# An antibody Fv against a DUF721 domain-containing protein

The target is a DUF721 domain-containing protein from an unclassified member of the Acidobacteriota, and the sequence used may be just one domain of it. The site is almost entirely helical, mixing leucines, prolines and a tryptophan with polar and charged side chains.

Target sequence: MERIDVTAPRAIVLALNRQPTTAGKVLFAWTLSAGAPLARAARASWHDGVLYLDPRTDTWRRELVRARPTLLGRLGGLLGPDAVRTIVITGTEDAR

Starting antibody Fv: VH: EVQLVESGGGLVQPGGSLRLSCAASGFTLSSSSMHWVRQAPGKGLEWVASILPGGSTISYADSVKGRFTISADTSKNTAYLQMNSLRAEDTAVYYCARLGASDLLLGLFGGGLHYWGQGTLVTVSS VL: DIQMTQSPSSLSASVGDRVTITCRASQSFFSYLAWYQQKPGKAPKLLIYSTNKLQSGVPSRFSGSRSGTDFTLTISSLQPEDFATYYCQQYYFLRGIITFGQGTKVEIK

Modelled complex:
């Protein structure tokens, strides 16, 4: 019998990749990936391949800017490379 | 069944090099982070290095930066720790460890190291 | 960046005692916290993950809690097999950085 912590990741990735990409799917995958610590740090929304993060403080903003490659990698692992092509952190020059 | 088996430890002179291996089975390294943790005799646990899925982020403890290199070969399902310029204070049992499911699902399984190898001893002595 | 201050470094207790071990994190944003038990000559064993979630196979006398940046491991009624060293661990998932507390040795009184 395989453990749930081994079988659940594969099953979740397969299920997510069967669904068309929507804001609801992306934000659900975001919750599974990062959980409560990141949800407390920033609000998230998605539109047309872009994940928008609205941080609560400048401290969290700086950490999110630095972590963009890591966040993209995790979301790509859950959703495939095309669902989130870029991350925009609001309140920065990149947010234009 | 998830298993992690470290190898490559041994006796080495100061300034020498060793490469540790962590052979993984029961899961695929491409979707998981891998972590090295060491414990000097009679001392506490010290994190050494981490490699996140796909090599997207690699981090080292300050005590080993510039001397140690973590890597992974997904075709062999094996992580490595290349240790150069070894010092007496690097003497420790070295463990490889893995998160519960994968780094992709921290919301469900947290950031706890659910799986540990048995450890491999590195002794740095003249 | 993230530092963990674990206390006490050691304690003596009797079977049946309630034992409390504390870790203070320098910050807790973007981080997960876990607790481990280690016996001599063995790899550490995960007890608690995500602050308060009990790992499979761990007795219910173990529990974890948080107040701000203070995290607590509680053993409600100490058993003979619980004499060991305990570590807290923080995982800063944005950078993959792990920080362990210094450890608490629980000894028989």
């Amino acid at each position: 019998m395989e453990r749930i912590d081994v079988t659940a990741p594969r099953a979740i990735v397969l299920a997510l990749n069967r669904q068309p990409t929507t804001a609801g799917k992306v934000l659900f995958a975001w919750t599974l990936s990062a959980g409560a610590p990141l949800a407390r740090a920033a609000r998230a929304s998605w539109h047309d391949g872009v994940l928008y993060l609205d941080p609560r403080t400048d401290t969290w903003r700086r950490e999110l800017v630095r972590a963009r490659p890591t966040l993209l990698g995790r979301l790509g692992g859950l959703l495939g490379p095309d669902a989130v092509r870029t991350i925009v952190i609001t309140g920065t020059e990149d947010a234009r | 069944e998830v298993q992690l088996v470290e190898s490559g430890g041994g006796l080495v002179q100061p300034g020498g090099s060793l490469r540790l291996s962590c052979a993984a089975s029961g899961f695929t390294l491409s979707s998981s982070s891998m972590h090295w943790v060491r414990q000097a005799p009679g001392k506490g646990l010290e994190w050494v290095a981490s490699i996140l899925p796909g090599g997207s982020t690699i981090s080292y403890a300050d005590s080993v930066k510039g001397r140690f290199t973590i890597s992974a070969d997904t075709s062999k399902n094996t992580a490595y720790l290349q240790m150069n310029s070894l010092r007496a204070e690097d003497t420790a049992v070295y463990y490889c460890a893995r998160l519960g499911a994968s780094d992709l699902l921290l919301g469900l399984f947290g950031g706890g190291l659910h799986y540990w190898g048995q450890g491999t001893l590195v002794t740095v002595s003249s | 960046d993230i530092q963990m201050t674990q206390s006490p470094s050691s304690l003596s207790a009797s079977v049946g005692d309630r034992v409390t071990i504390t870790c203070r994190a320098s910050q807790s944003f973007f981080s997960y916290l876990a607790w481990y038990q280690q016996k001599p000559g063995k790899a550490p064993k995960l007890l608690i993950y995500s602050t308060n979630k009990l790992q499979s196979g761990v007795p219910s006398r173990f529990s974890g809690s948080r107040s701000g940046t203070d995290f607590t491991l509680t053993i409600s009624s100490l058993q003979p097999e619980d004499f060991a060293t305990y570590y807290c661990q923080q995982y800063y998932f944005l950078r993959g950085i792990i920080t362990f507390g210094q450890g608490t040795k629980v000894e028989i009184k």

Numbering runs sequentially along each chain. All structures and binding outcomes here come from computation, and none has been measured. Each variant is compared with the parent, meaning the best design up to that point.

## CDR-H3 around target Leu32 and Asp5

Heavy-chain Gly107Phe adds an aromatic ring to a residue of CDR-H3, the third heavy-chain binding loop. The glycine makes a backbone-to-backbone hydrogen bond with target Leu32. Predicted affinity falls sharply, and the starting design remains the parent. The variant has no reliable pose, but glycine probably allows a close approach or a backbone turn that a bulky residue cannot.

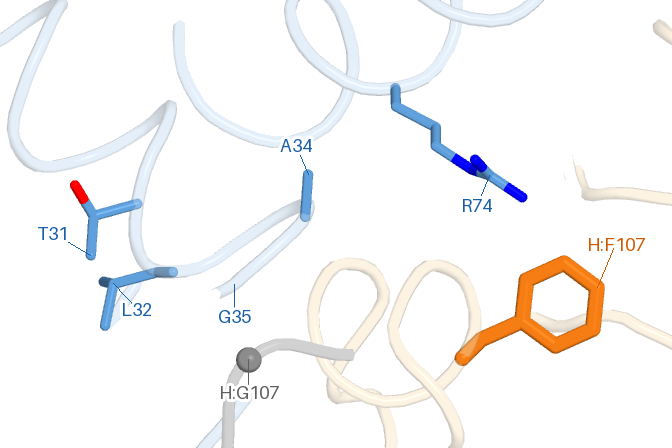
Heavy-chain Gly107Phe is overlaid on the parent's pose, with the old residue gray, the new one orange and target Thr31, Leu32, Ala34, Gly35 and Arg74 blue. Here and below, any dashes link polar atoms that lie close in one sampled model; the discussion ignores those that don't recur across predictions.

Heavy-chain Phe109Ile replaces a ring resting against target Asp5 with a smaller, branched side chain. The variant is predicted to bind much more weakly. Its placement is uncertain, but since both residues are hydrophobic, the ring's shape or reach may be what matters.

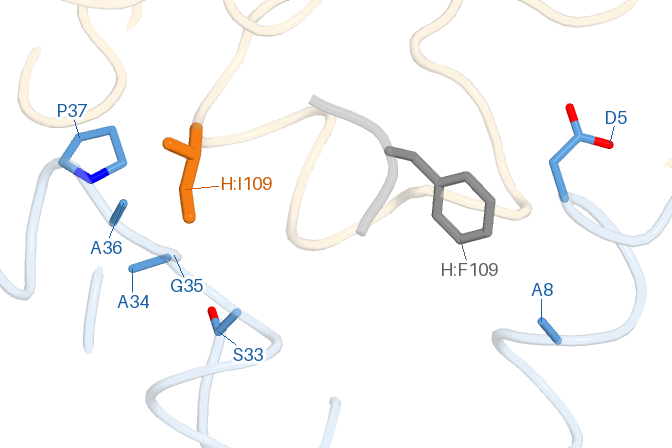
Heavy-chain Phe109Ile is shown on the parent's pose near target Asp5, Ala8 and Ser33 through Pro37.

Heavy-chain Leu108Asn puts a polar amide where leucine lies against target Leu32. The calculation strongly disfavors it and gives no dependable structure. Asparagine is not much smaller than leucine, so the likely cost is trading a hydrophobic contact for a group that needs hydrogen-bond partners.

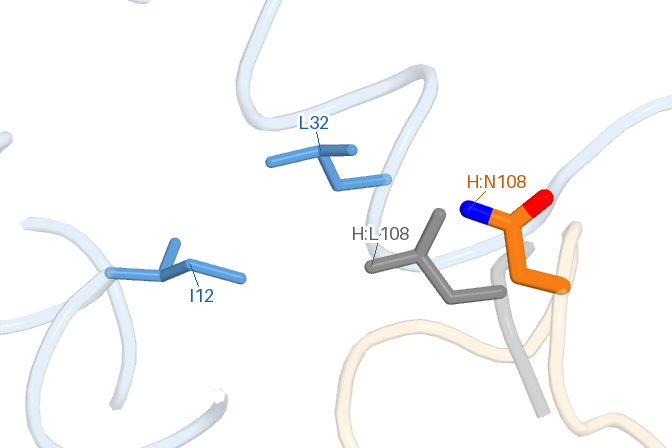
Heavy-chain Leu108Asn appears on the parent's pose beside target Ile12 and Leu32.

Heavy-chain Leu106Asp introduces a negative charge where leucine only grazes target Leu32, Ser33 and Arg74. Predicted affinity drops steeply, and the new contacts cannot be assigned. A nearby arginine does not guarantee a salt bridge, and the carboxylate may have to shed water without finding a well-placed partner.

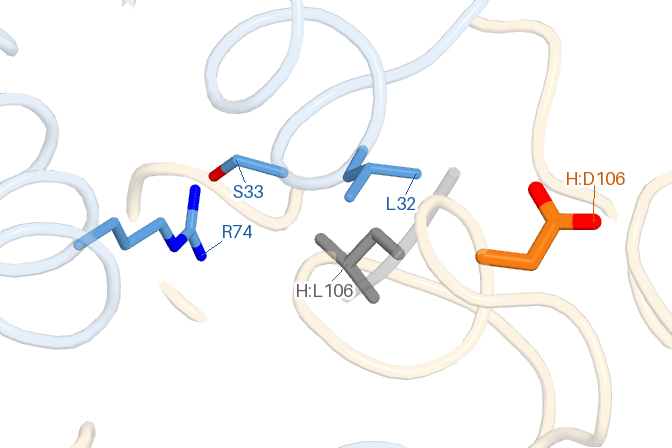
Heavy-chain Leu106Asp is laid onto the parent's pose with target Leu32, Ser33 and Arg74.

## The heavy chain along the target's Arg74 helix

In CDR-H2, heavy-chain Leu52Arg places a long, positive side chain where leucine lightly brushes target Thr70 and Arg74. This variant is predicted to bind far more weakly. No trustworthy pose emerges, though repulsion from target Arg74 is a plausible cause.

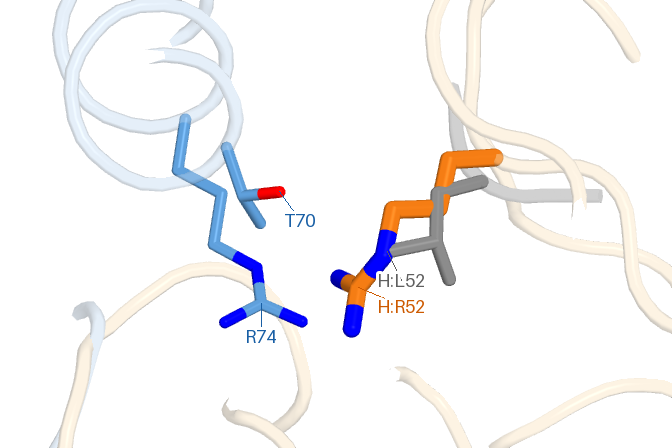
Heavy-chain Leu52Arg is shown on the parent's pose near target Thr70 and Arg74.

Back in CDR-H3, heavy-chain Leu104Phe enlarges a side chain nestled against target Arg74, Gly77 and Leu78. Predicted affinity falls, and the bound arrangement is uncertain. A glycine leaves a shallow hollow on a helix surface, and the one at target Gly77 may accommodate leucine better than a rigid ring.

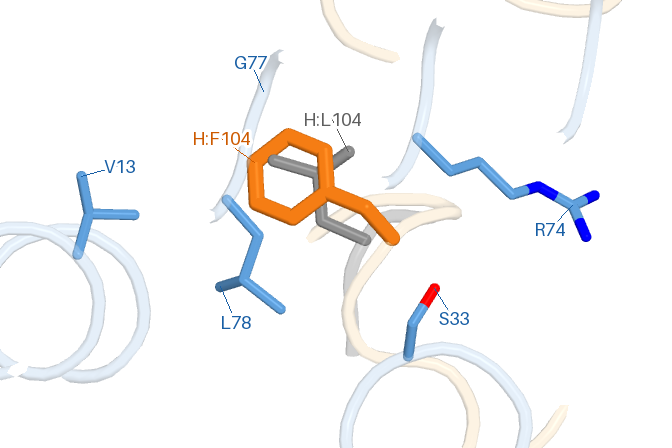
Heavy-chain Leu104Phe is drawn with target Val13, Ser33, Arg74, Gly77 and Leu78.

Heavy-chain Leu104Asp offers that same patch a short, charged side chain in place of leucine. The calculation disfavors it heavily, again without a reliable pose. Phenylalanine at least keeps the position hydrophobic, so the larger penalty suggests that nonpolar character matters here even more than exact shape.

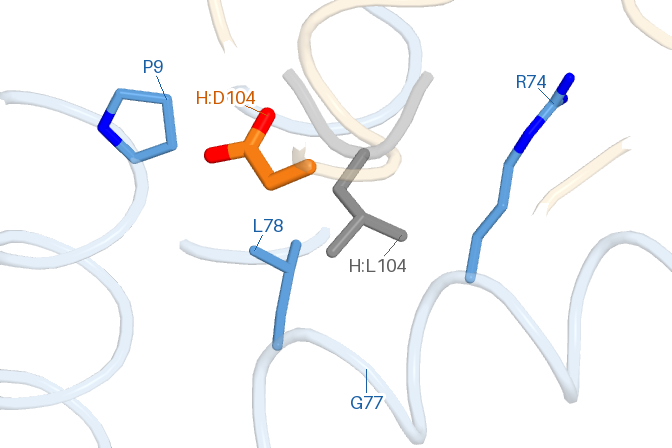
Heavy-chain Leu104Asp is overlaid on the parent's pose with target Pro9, Arg74, Gly77 and Leu78.

Heavy-chain Asp103Trp substitutes a large, neutral ring system for a carboxylate that forms a salt bridge with target Arg74. The variant is predicted to bind more weakly. Where the tryptophan settles is unclear, but losing the charge pair is the simplest explanation. The parent is still the starting design.

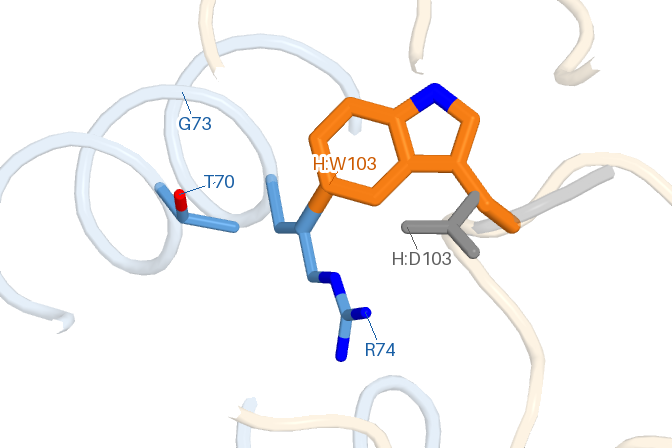
Heavy-chain Asp103Trp appears beside target Thr70, Gly73 and Arg74.

## CDR-L1 beside target Ala34 and Pro37

Light-chain Tyr32Leu removes a tyrosine that both hydrogen-bonds to the backbone of target Ala34 and leans on target Pro37. Predicted affinity falls a long way, and the complex cannot be modelled with confidence. Leucine has neither a hydroxyl nor a flat face to lay against proline, so both interactions probably suffer.

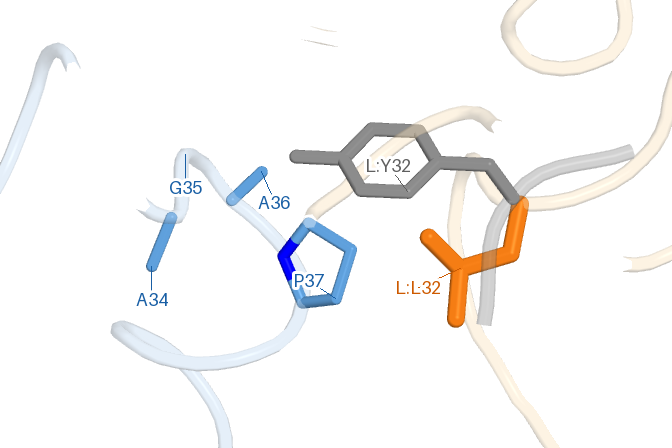
Light-chain Tyr32Leu is shown on the parent's pose along target Ala34 through Pro37.

Light-chain Tyr32Asn exchanges the same tyrosine for a small side chain that can form hydrogen bonds. It too is strongly disfavored by the calculation, with no clear pose. Asparagine is probably too short to stand in for the hydroxyl. Together, the two variants suggest that neither hydrophobicity nor polarity alone replaces tyrosine.

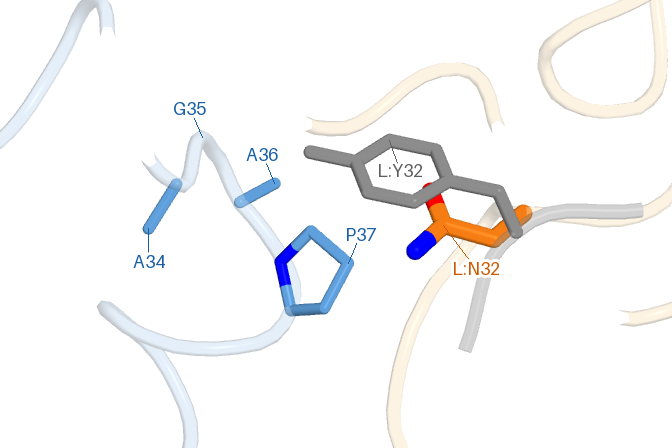
Light-chain Tyr32Asn is laid onto the parent's pose along target Ala34 through Pro37.

## CDR-H3 between target Leu32 and the target's N-terminal stretch

Heavy-chain Leu105Ile moves the branch point of a side chain seated among target Pro9, Ile12, Leu32 and Leu78. The variant is predicted to bind more weakly. Isoleucine keeps the first three contacts and picks up target Ala8, but loses Leu78. Leucine's shape seems better able to span this hydrophobic pocket, even though the two residues are isomers.

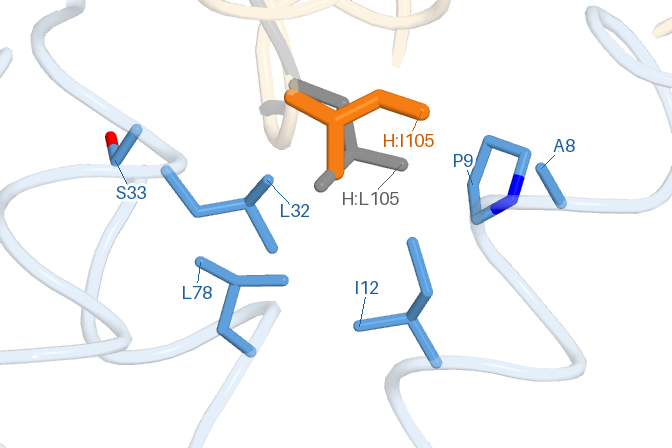
Heavy-chain Leu105Ile is drawn among target Ala8, Pro9, Ile12, Leu32, Ser33 and Leu78.

Heavy-chain Gly107Tyr places a hydroxyl-bearing ring at the glycine whose backbone pairs with that of target Leu32. Predicted affinity drops sharply, and no dependable pose results. As with phenylalanine, crowding or backbone strain is the likely problem, although these two large replacements say little about smaller ones.

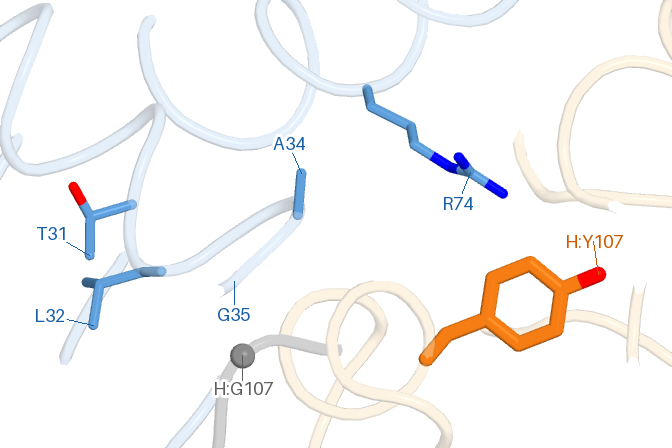
Heavy-chain Gly107Tyr is overlaid on the parent's pose with target Thr31, Leu32, Ala34, Gly35 and Arg74.

Heavy-chain Gly100Tyr adds a ring at a glycine that has no consistent contact with the target. The calculation disfavors it. Yet the tyrosine reaches target Ile4, heavy-chain Arg98 gains a salt bridge with target Asp5, and heavy-chain Leu105 meets target Ala8. These gains do not explain the result; a cost in loop conformation is one possibility.

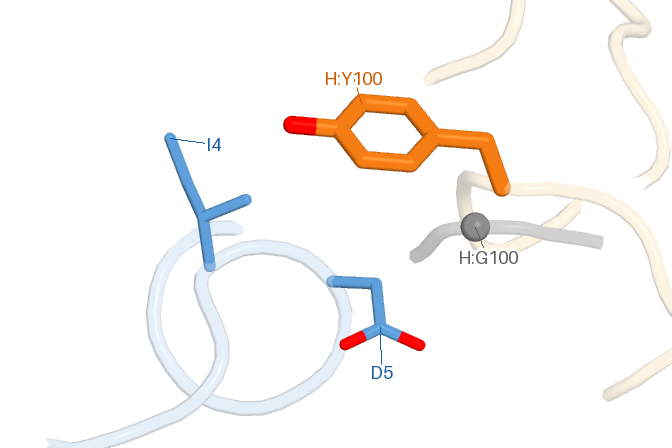
Heavy-chain Gly100Tyr appears next to target Ile4 and Asp5.

## CDR-H2 and CDR-L1 at target Thr70 and Trp60

Heavy-chain Thr57Asp changes a neutral hydrogen-bond partner of target Thr70 into a charged one. The variant is predicted to bind much more weakly, and its contacts are uncertain. Threonine's hydroxyl can both donate and accept, whereas a carboxylate only accepts and is costly to remove from water. Either difference could matter.

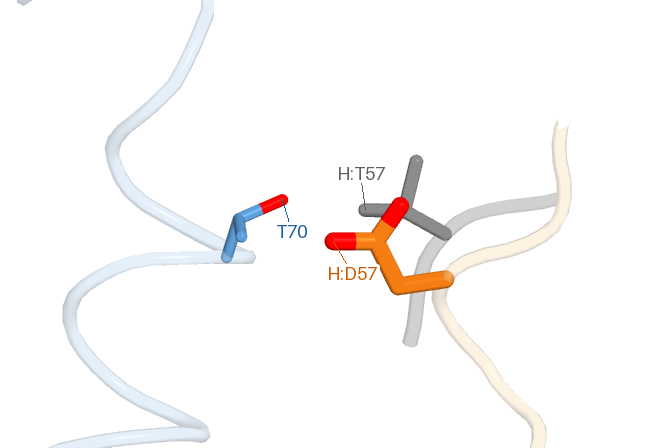
Heavy-chain Thr57Asp is shown on the parent's pose beside target Thr70.

Light-chain Phe29Ile puts an aliphatic side chain where a ring sits against target Trp60. Predicted affinity falls, leaving the starting design as parent. Isoleucine still touches Trp60, but the pose shifts: heavy-chain Leu105 loses contact with target Leu32, and light-chain Tyr32 loses its hydrogen bond to the target Ala34 backbone. The aromatic pair may therefore help orient the whole Fv.

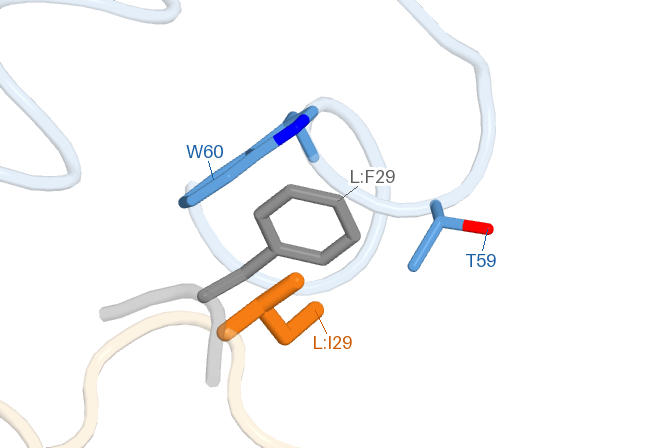
Light-chain Phe29Ile is drawn with target Thr59 and Trp60.

## CDR-H3 at target Ser33 and Arg74

Heavy-chain Leu106Tyr brings a large, neutral aromatic side chain to the position that skims target Leu32, Ser33 and Arg74. The variant is predicted to bind more tightly and becomes the parent. Tyr106 forms a backbone-to-backbone hydrogen bond with target Ser33, and heavy-chain Leu104 gains a backbone hydrogen bond to that serine too. Light-chain Tyr32 switches its hydrogen bond from the backbone of target Ala34 to that of Ala36, while light-chain Phe30 loses contact with target Ala41.

Because the new bond at heavy-chain position 106 uses main-chain atoms, the ring probably helps indirectly, by seating the loop differently. A loosely engaged position may have room for extra bulk while still tolerating aspartate's charge poorly.

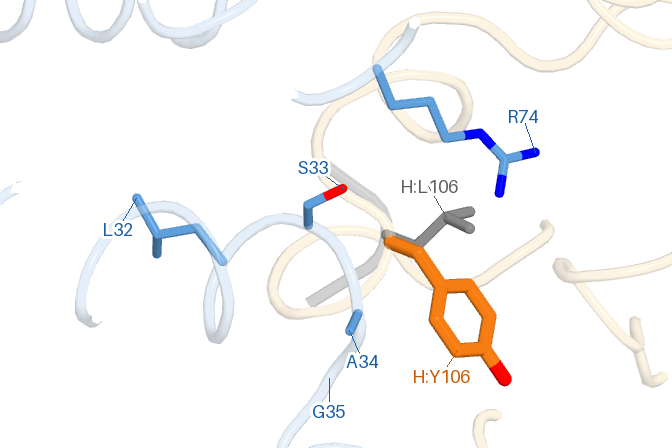
Heavy-chain Leu106Tyr appears with target Leu32 through Gly35 and Arg74.

Heavy-chain Asp103Glu lengthens an acidic side chain by one methylene group. In the parent, which now carries heavy-chain Tyr106, the aspartate is linked to target Arg74 by a backbone hydrogen bond rather than its earlier salt bridge. Predicted affinity rises, and the mutation is kept. Glutamate makes a salt bridge with Arg74, and light-chain Phe93 gains contact with target Ser33, although heavy-chain Tyr115 loses a hydrogen bond to target Arg3. The extra reach plausibly restores the charge pair, which tryptophan could not supply.

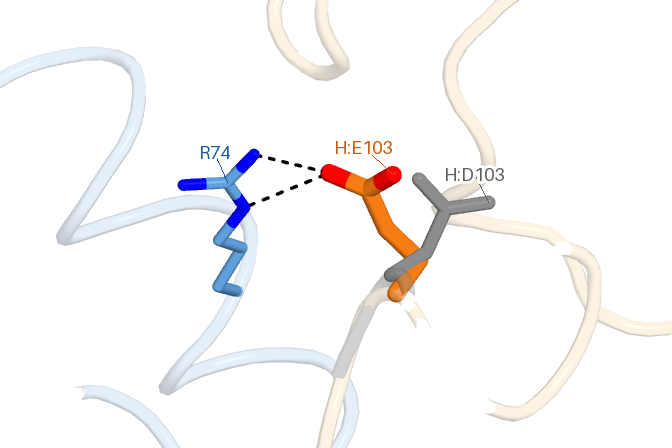
Heavy-chain Asp103Glu is drawn beside target Arg74.

## The interface as a whole

The best design overall carries heavy-chain Leu106Tyr and Asp103Glu, with the light chain unchanged. It is predicted to bind far more tightly than the starting design, though confidence in its modelled interface is only moderate.

Final design: VH: EVQLVESGGGLVQPGGSLRLSCAASGFTLSSSSMHWVRQAPGKGLEWVASILPGGSTISYADSVKGRFTISADTSKNTAYLQMNSLRAEDTAVYYCARLGASELLYGLFGGGLHYWGQGTLVTVSS VL: DIQMTQSPSSLSASVGDRVTITCRASQSFFSYLAWYQQKPGKAPKLLIYSTNKLQSGVPSRFSGSRSGTDFTLTISSLQPEDFATYYCQQYYFLRGIITFGQGTKVEIK

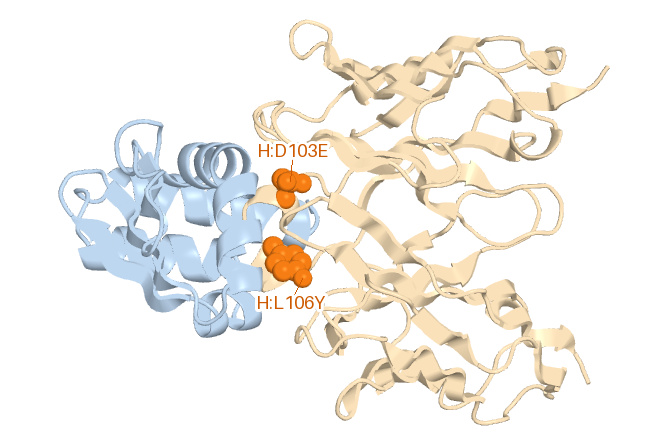
The final complex shows the target in pale blue and the Fv in pale orange, with heavy-chain Glu103 and Tyr106 as orange spheres.

The predictions favor a CDR-H3 that combines hydrophobic packing with backbone hydrogen bonds to target Leu32 and Ser33. On the heavy chain, that means leucines at 104, 105 and 108, tyrosine at 106, glycine at 107 and phenylalanine at 109. Heavy-chain position 103 does best with an acid that reaches target Arg74, which is glutamate once Tyr106 is present, and heavy-chain Thr57 supplies a neutral hydrogen bond to target Thr70.

On the light chain, the calculation prefers aromatic residues: Phe29 against target Trp60 and Tyr32 against target Pro37. Light-chain Tyr91 through Arg95 also make extensive modelled contacts, including with target Leu38, Glu63 and Leu71, but no variant tests their preferences.

The predictions argue against replacing the light-chain rings at 29 and 32 with smaller side chains. On the heavy chain, they disfavor bulky residues at Gly100 and Gly107, arginine at 52, aspartate at 57, 104 or 106, and asparagine at 108. Even the hydrophobic swaps tried at heavy-chain 104, 105 and 109 lower predicted affinity, so this target appears to want the right shape as well as the right chemistry.